# Side-chain swaps in a minibinder against TrmO

The target is the tRNA (N6-threonylcarbamoyladenosine(37)-N6)-methyltransferase TrmO from the TACK group.

Target sequence: MNGFTIFPIGIVHVNVEDKIVRFSKNVEGVIEIFEEYSEGLYNIRGFSHIILLTFLHKIGVDARRSLKVRFRHAIEMGVPEELVPEVGVFACDSPSRPNPIGVSIIEVLKVEGRFIHARGIDVFDGTPVIDIKPYTPYRRIERVNVPEWFSNIAKCLGREP

Starting binder: RRRRKFTEKQIKFALRLAKSSKNPADRRYFEKVALAGANADEDDDDEEGQQLADNFLDRALDGRGDDAGAADDFSEDDEVDDAEIRRLLSQ

Predicted starting complex, target first:
């Protein structure tokens, strides 16, 4: 199999510029589901959180060839370089990857027809939506471990891994 | 646990993002981030500022901000010196 087609079912609307989206986790906006797919939202009211799957369409073809990355912003923020290894793109959430799919868990503020008002959006204005799934308690994992290299970076930044 | 001030490098990175922004709103946003981080353990009543500072650091942990954009958008004119930091802190 050499490829397959996925198509957008909606679009993300945010009123902040791309640079702010890249460095914020509190962006509010609207997830629009196209009218032809609006029946897919039947009985979605009441889920406080959803999983948003997007296509990060602004990632250029050269960046999509990447299979390894370094956390350069962590280095810029003062983490010693010797503590920041090169890692595979599947060991992080870098958008520079073969298929730049965004995975976001966002808070539903209000559902108005085919429009979902949400908080915690971390993709740019105009980003295509490819799917939505509910976030439910059965997805919760109470104990999560990370490799030592990740913990080291987090500690240097003053954050919990 | 959100009492830790930004380091000088973290302040400088936020200010470089502000200086490299052509949009005044973006510039003000990152200046606010830098100021909130610089004062993070001095004002327990600034919950919004603490959240901004935490979010900024957290985006370095997921690798999401390590696309080609941030580092490649800077020029030498975007460098931040100690005088600029002092001006921020005097506000």
């Amino acid at each position: 199999m050499n490829g397959f087609t996925i198509f957008p079912i909606g679009i993300v609307h945010v009123n902040v510029e791309d640079k702010i989206v890249r460095f914020s986790k509190n962006v509010e906006g609207v997830i629009e589901i196209f009218e032809e797919y609006s029946e897919g939202l039947y009985n979605i009211r009441g889920f406080s959180h959803i999983i948003l799957l997007t296509f990060l369409h602004k990632i250029g073809v050269d960046a999509r060839r990447s299979l390894k990355v370094r956390f350069r912003h962590a280095i810029e923020m003062g983490v010693p370089e010797e503590l920041v290894p090169e890692v595979g793109v599947f060991a992080c959430d870098s958008p520079s990857r073969p298929n730049p799919i965004g995975v976001s868990i966002i808070e539903v503020l209000k559902v108005e027809g085919r429009f979902i008002h949400a908080r915690g959006i971390d993709v740019f204005d105009g980003t295509p939506v490819i799917d939505i799934k509910p976030y439910t308690p059965y997805r919760r994992i109470e104990r999560v471990n990370v490799p030592e290299w990740f913990s080291n970076i987090a500690k240097c930044l003053g954050r919990e891994p | 646990r959100r009492r830790r001030k930004f380091t000088e490098k973290q302040i400088k990175f936020a200010l470089r993002l502000a200086k490299s922004s052509k949009n005044p709103a973006d510039r003000r946003y990152f200046e606010k981030v830098a100021l909130a981080g610089a004062n993070a353990d001095e004002d327990d009543d600034d919950e919004e500022g603490q959240q901004l500072a935490d979010n900024f650091l957290d985006r370095a942990l997921d690798g999401r901000g390590d696309d080609a954009g941030a580092a490649d958008d800077f020029s030498e004119d975007d460098e931040v010196d100690d005088a600029e930091i002092r001006r921020l802190l005097s506000q």

All structures and changes in binding described here are computed, and none has been checked by measurement.

## The N-terminal tail and the helix 3 region

The first variant is R4G. In the starting binder, Arg4 sits in the tail, hydrogen bonding to the backbone of target Lys155 and resting against Gly158. Computed binding holds level, so the start remains the incumbent. Glycine makes no lasting contact, which suggests that those tail interactions are worth little.

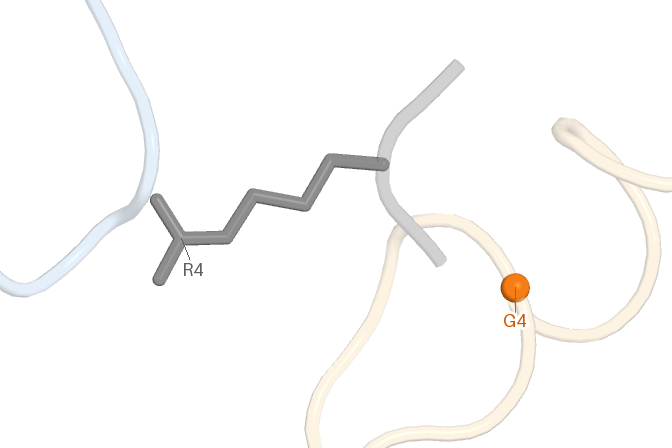
R4G with the old binder overlaid on the new pose and no target residue near enough to draw; close-ups show old side chains gray, new ones orange and target residues blue. Here and below, any dashes link polar atoms that lie close in one sampled model; the discussion ignores those that don't recur across predictions.

Next come R1T, L57W and R64V. Binder Arg1 has no steady partner, Leu57 on helix 3 touches target Arg159, and Arg64 in the following loop forms salt bridges with target Asp93 and Asp122. The set is predicted to weaken binding sharply. Trp57 adds target Met77 and Leu157, but Val64 cannot pair with the aspartates, a likely cost that this variant does not isolate.

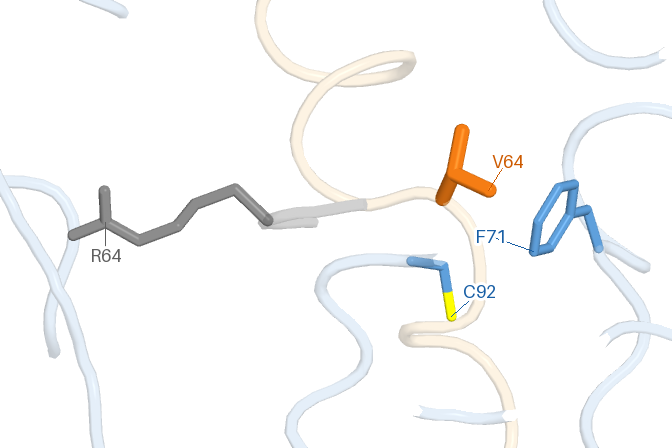
R64V near target Phe71 and Cys92, with the old binder overlaid.

A60F enlarges a helix 3 alanine that nestles against target His73, Ala74 and Met77. The variant scores level with the incumbent and is set aside. The ring trades target Ala74 for Phe23, while binder Arg16 loses its salt bridge to target Glu76, so gains and losses may cancel.

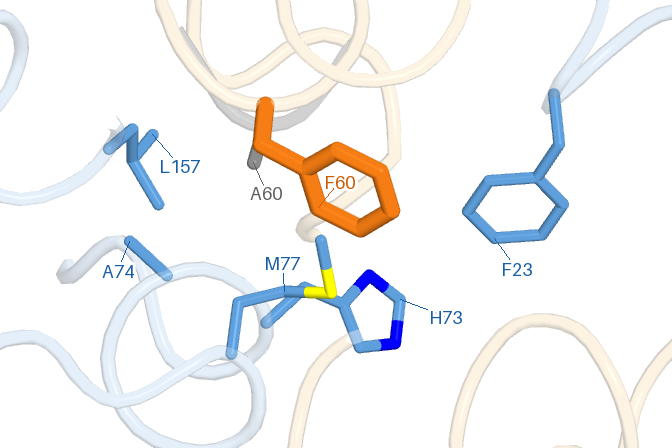
A60F among target Phe23, His73, Ala74, Met77 and Leu157.

## Around target Lys19

S21V replaces a serine, in the loop after helix 1, that hydrogen bonds to target Lys19. Computed binding goes up, and this variant becomes the incumbent. Val21 lies against target Glu17 and Lys19, and binder Leu17 and Ser20 also settle against that lysine. The carbon stems of these charged residues probably offer a useful nonpolar surface.

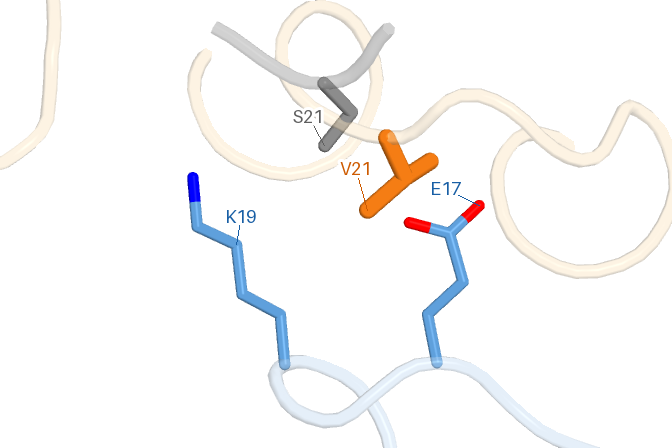
S21V beside target Glu17 and Lys19.

With Val21 in place, D73E lengthens a helix 4 aspartate that only grazes target Lys19 and Arg22. The modelled interaction is essentially unchanged, and the swap is not kept. Glu73 gains a salt bridge to target Arg22 and hydrogen bonds to Lys19 and His73, but the cost of shedding water may offset them.

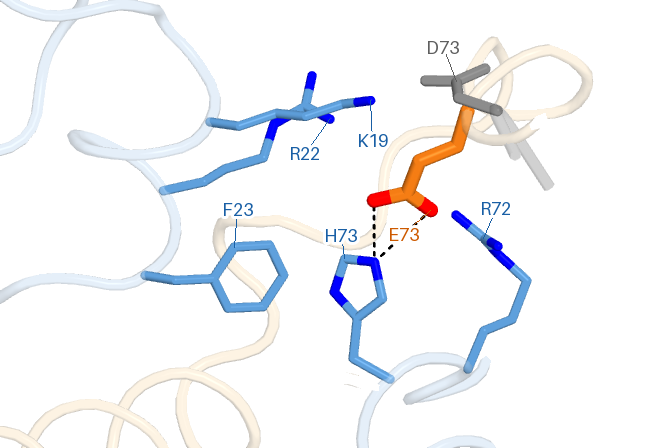
D73E near target Lys19, Arg22 and His73.

## Helix 3 and the loop beyond it

The next variant combines L17I, L61F and D62N. Binder Leu17 touches target Lys19 and Phe23; Leu61 meets target Ile153, Ala154, Leu157 and Arg159; Asp62 pairs backbone to backbone with target Asp93. It underperforms in silico. Ile17 keeps its partners and Phe61 reaches target Phe71 and Phe150, but Asn62 loses the backbone bond. Since asparagine could make that bond too, the loop has perhaps shifted.

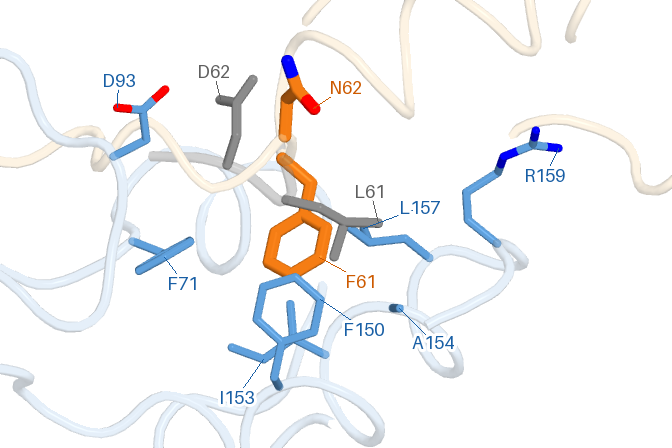
L61F and D62N with target Phe71, Asp93, Phe150, Ile153 and Leu157.

L57I, R64K and F74L alter the leucine beside target Arg159, the arginine bridging target Asp93 and Asp122, and a loop phenylalanine skimming target Lys19. Computed binding goes down. Lys64 preserves both salt bridges, Ile57 adds target Leu157 and Leu74 remains peripheral, so the contacts do not readily explain the drop.

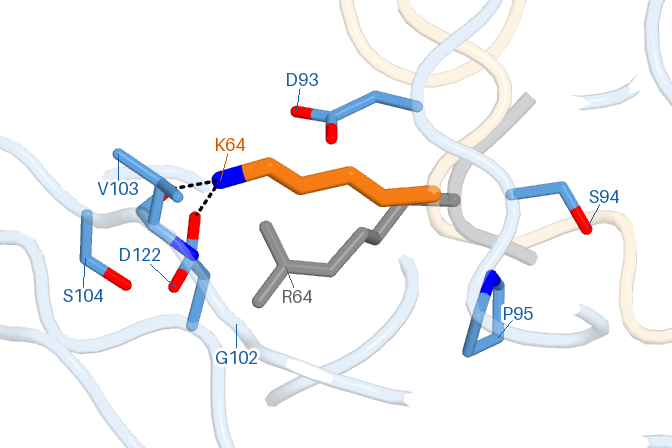
R64K with target Asp93, Val103 and Asp122.

V21I, D26L and R64L follow. Binder Val21 contacts target Glu17 and Lys19, Asp26 on helix 2 touches target Ile20 and bonds to the Glu17 backbone, and Arg64 holds the two aspartates. The modelled interaction gets much weaker. Ile21 leaves the lysine, Leu26 loses the hydrogen bond, and Leu64 has no lasting contact. Both large drops so far remove the charge at position 64, which points to its importance without proving it.

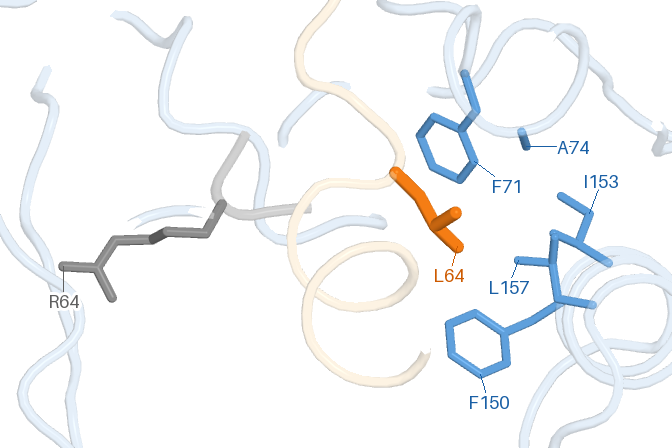
R64L with target Phe71, Ala74, Phe150, Ile153 and Leu157, the old binder overlaid.

R59Q changes a well-connected helix 3 residue. Arg59 lies along target Arg22 through Lys25, hydrogen bonds to the Arg22 backbone and forms a salt bridge with target Asp122. This single swap is predicted to weaken binding. Gln59 retains only target Phe23, apparently lacking the reach and charge for the rest.

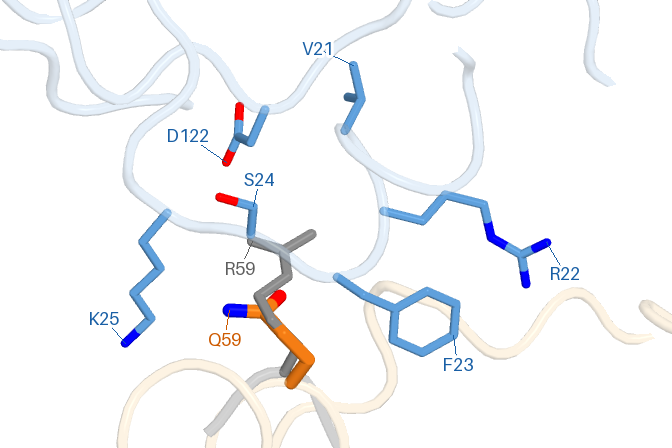
R59Q beside target Val21 through Lys25 and Asp122.

K22N, L57F and R59A change that same arginine, the leucine touching target Arg159, and a loop lysine whose backbone bonds to target Glu17. The variant scores below the incumbent. Asn22 keeps the backbone bond and Phe57 adds target Met77 and Leu157, while Ala59 touches only target Phe23. Given R59Q, the missing arginine is the likeliest cause.

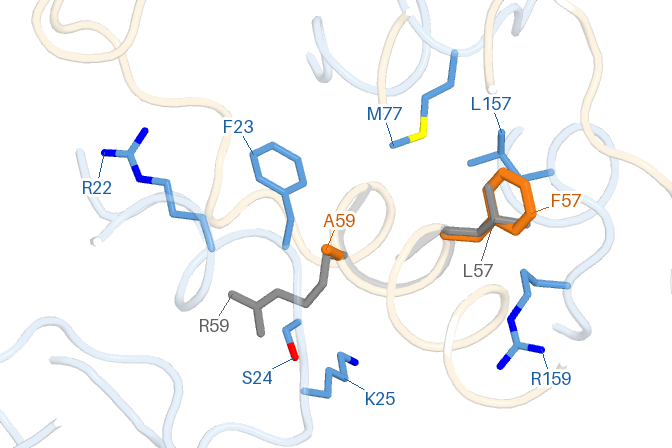
R59A and L57F with target Arg22 through Lys25, Met77, Leu157 and Arg159.

## Acidic positions on helices 2, 3 and 4

N55D, D67G and D73E arrive together. Binder Asn55 on helix 3 touches target Lys25; on helix 4, Asp67 brushes target Val69, Ser94 and Ser96, and Asp73 grazes target Lys19 and Arg22. The combination is predicted to strengthen binding, and all three swaps join Val21 in the incumbent.

Asp55 stays against target Lys25, now with a complementary charge, Gly67 skims target Arg72, and Glu73 again engages target Lys19, Arg22 and His73. Binder Leu61 also picks up target Phe150. Because D73E alone is neutral, the gain probably needs at least one of the other swaps.

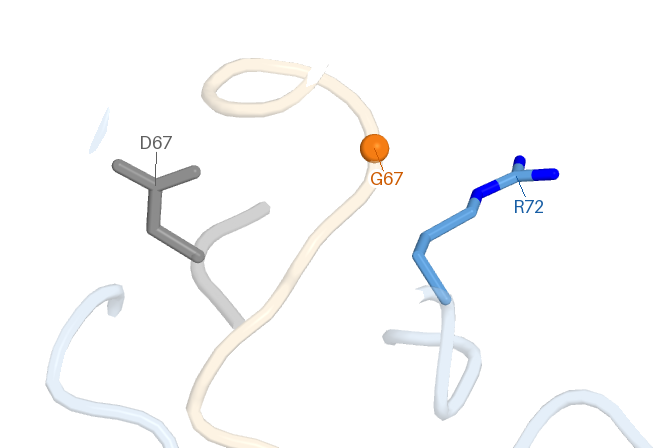
D67G near target Arg72, with the old binder overlaid.

S20T, D26N and E73D are tried on this background. Binder Ser20 hydrogen bonds to target Lys19, Asp26 contacts target Val16, Glu17 and Ile20, and Glu73 makes the bonds just described. Computed binding falls. Asn26 removes a like-charge pairing with target Glu17, but Thr20 loses its hydrogen bond and Asp73 has no steady contact. Those losses plausibly outweigh the relief.

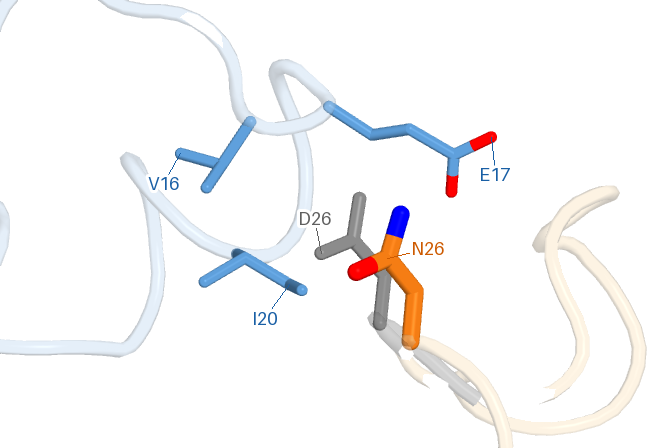
D26N beside target Val16, Glu17 and Ile20.

## Between target Phe23 and Met77

D26S, F56L and A60I alter the aspartate beside target Glu17 and two helix 3 residues: Phe56, which spans target Phe23 and Met77, and Ala60, against target His73, Ala74 and Met77. Predicted binding stays about the same, and the incumbent stands. Ser26 keeps only target Ile20, Leu56 holds both partners, and Ile60 adds target Phe23 and Leu157. Opposing effects may be hidden here.

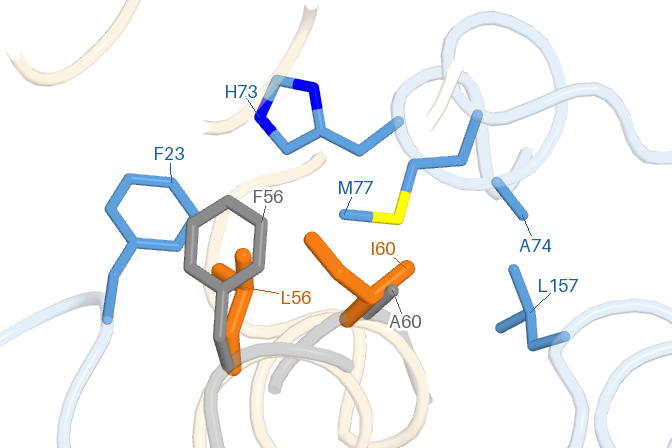
A60I and F56L among target Phe23, His73, Ala74, Met77 and Leu157.

A60I alone replaces the same alanine, next to target His73, Ala74 and Met77. The modelled interaction gets weaker. Ile60 again gains neighbours, but binder Gln10 and Arg59 lose hydrogen bonds to the backbones of target Met77 and Val21. Bulk alone is an unlikely explanation, since A60F is neutral on the starting design. The branched isoleucine may fit awkwardly unless D26S or F56L accompanies it.

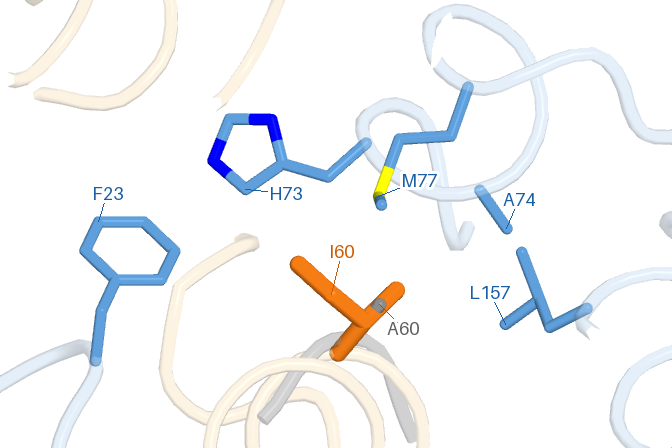
A60I among target Phe23, His73, Ala74, Met77 and Leu157.

Another variant carries Y29F, L52Q and R59E. Binder Tyr29 on helix 2 hydrogen bonds to target Ser24, Leu52 on helix 3 grazes target Asn26, and Arg59 now bonds to the backbones of target Val21, Arg22 and Ser24. It underperforms the incumbent in silico. Phe29 loses its hydrogen bond, and Gln52 has no steady partner. Glu59 pairs with target Arg22 and His73, but a carboxylate cannot donate hydrogen bonds to backbone carbonyls, which likely contributes.

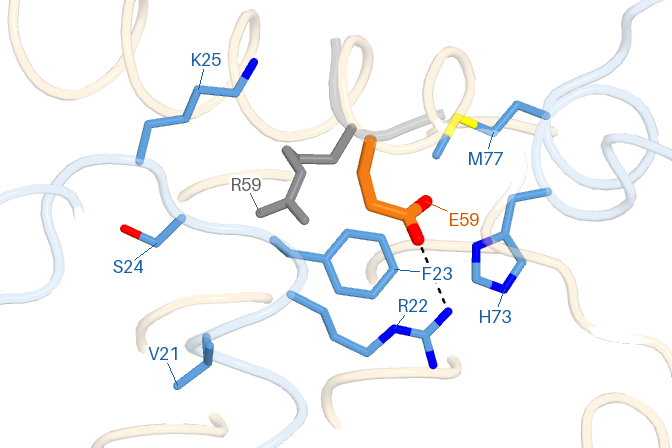
R59E with target Val21 through Lys25, His73 and Met77.

F56I removes the helix 3 ring that touches target Phe23 and Met77. Computed binding goes down. Ile56 keeps both partners, though binder Gln10 loses its hydrogen bond to target Met77 and Arg16 its salt bridge to target Glu76. Leucine here is tolerated in a combined variant, so branching close to the helix backbone may matter more than losing the ring.

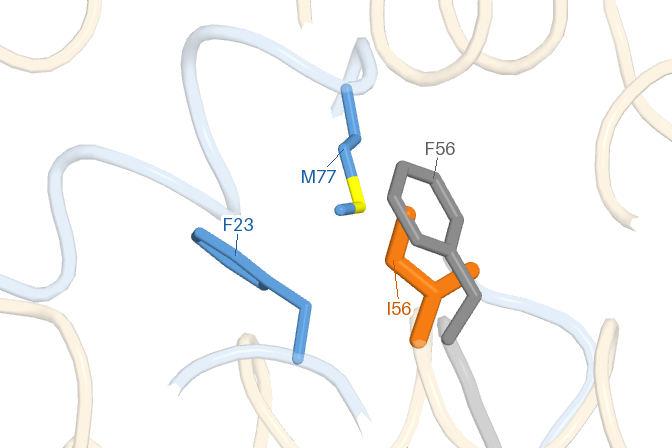
F56I beside target Phe23 and Met77.

## The interface as a whole

The best design carries S21V, N55D, D67G and D73E. It is predicted to bind far more strongly than the start, with a confidently modelled interface.

Final binder: RRRRKFTEKQIKFALRLAKSVKNPADRRYFEKVALAGANADEDDDDEEGQQLADDFLDRALDGRGDGAGAADEFSEDDEVDDAEIRRLLSQ

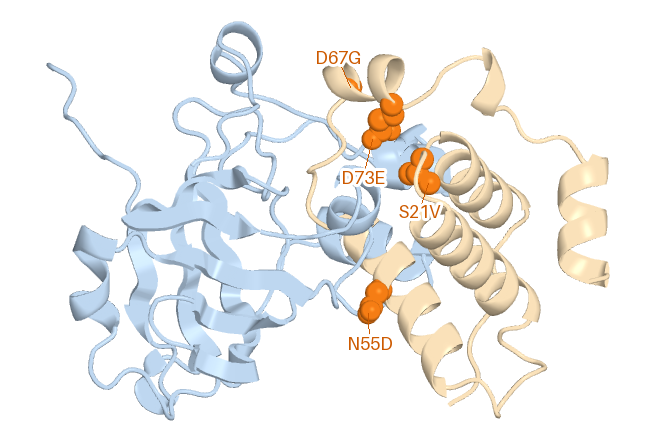
The final complex, with the target pale blue, the binder pale orange and side chains that differ from the start as orange spheres.

The predictions favor a nonpolar centre, with binder Phe13, Leu17, Phe30, Phe56 and Ala60 covering the surface around target Phe23 and Met77, and Leu61 against target Phe150, Ile153, Ala154 and Leu157. Beside it they favor two binder arginines: Arg59 for the backbone around target Arg22, and Arg64 for target Asp93 and Asp122. A single swap supports Arg59, whereas the case for Arg64 rests on combinations.

Around the edge, the models prefer valine at binder position 21 and the set of Asp55, Gly67 and Glu73. Binder Asp54 and Asp58, never varied, supply salt bridges to target Arg159, with Asp58 also reaching Lys25.

The predictions argue against replacing either arginine or introducing isoleucine alone at position 56 or 60. They also give no reason to add aromatic bulk at 57, 60 or 61, where larger rings find new neighbours but no variant carrying one improves computed binding.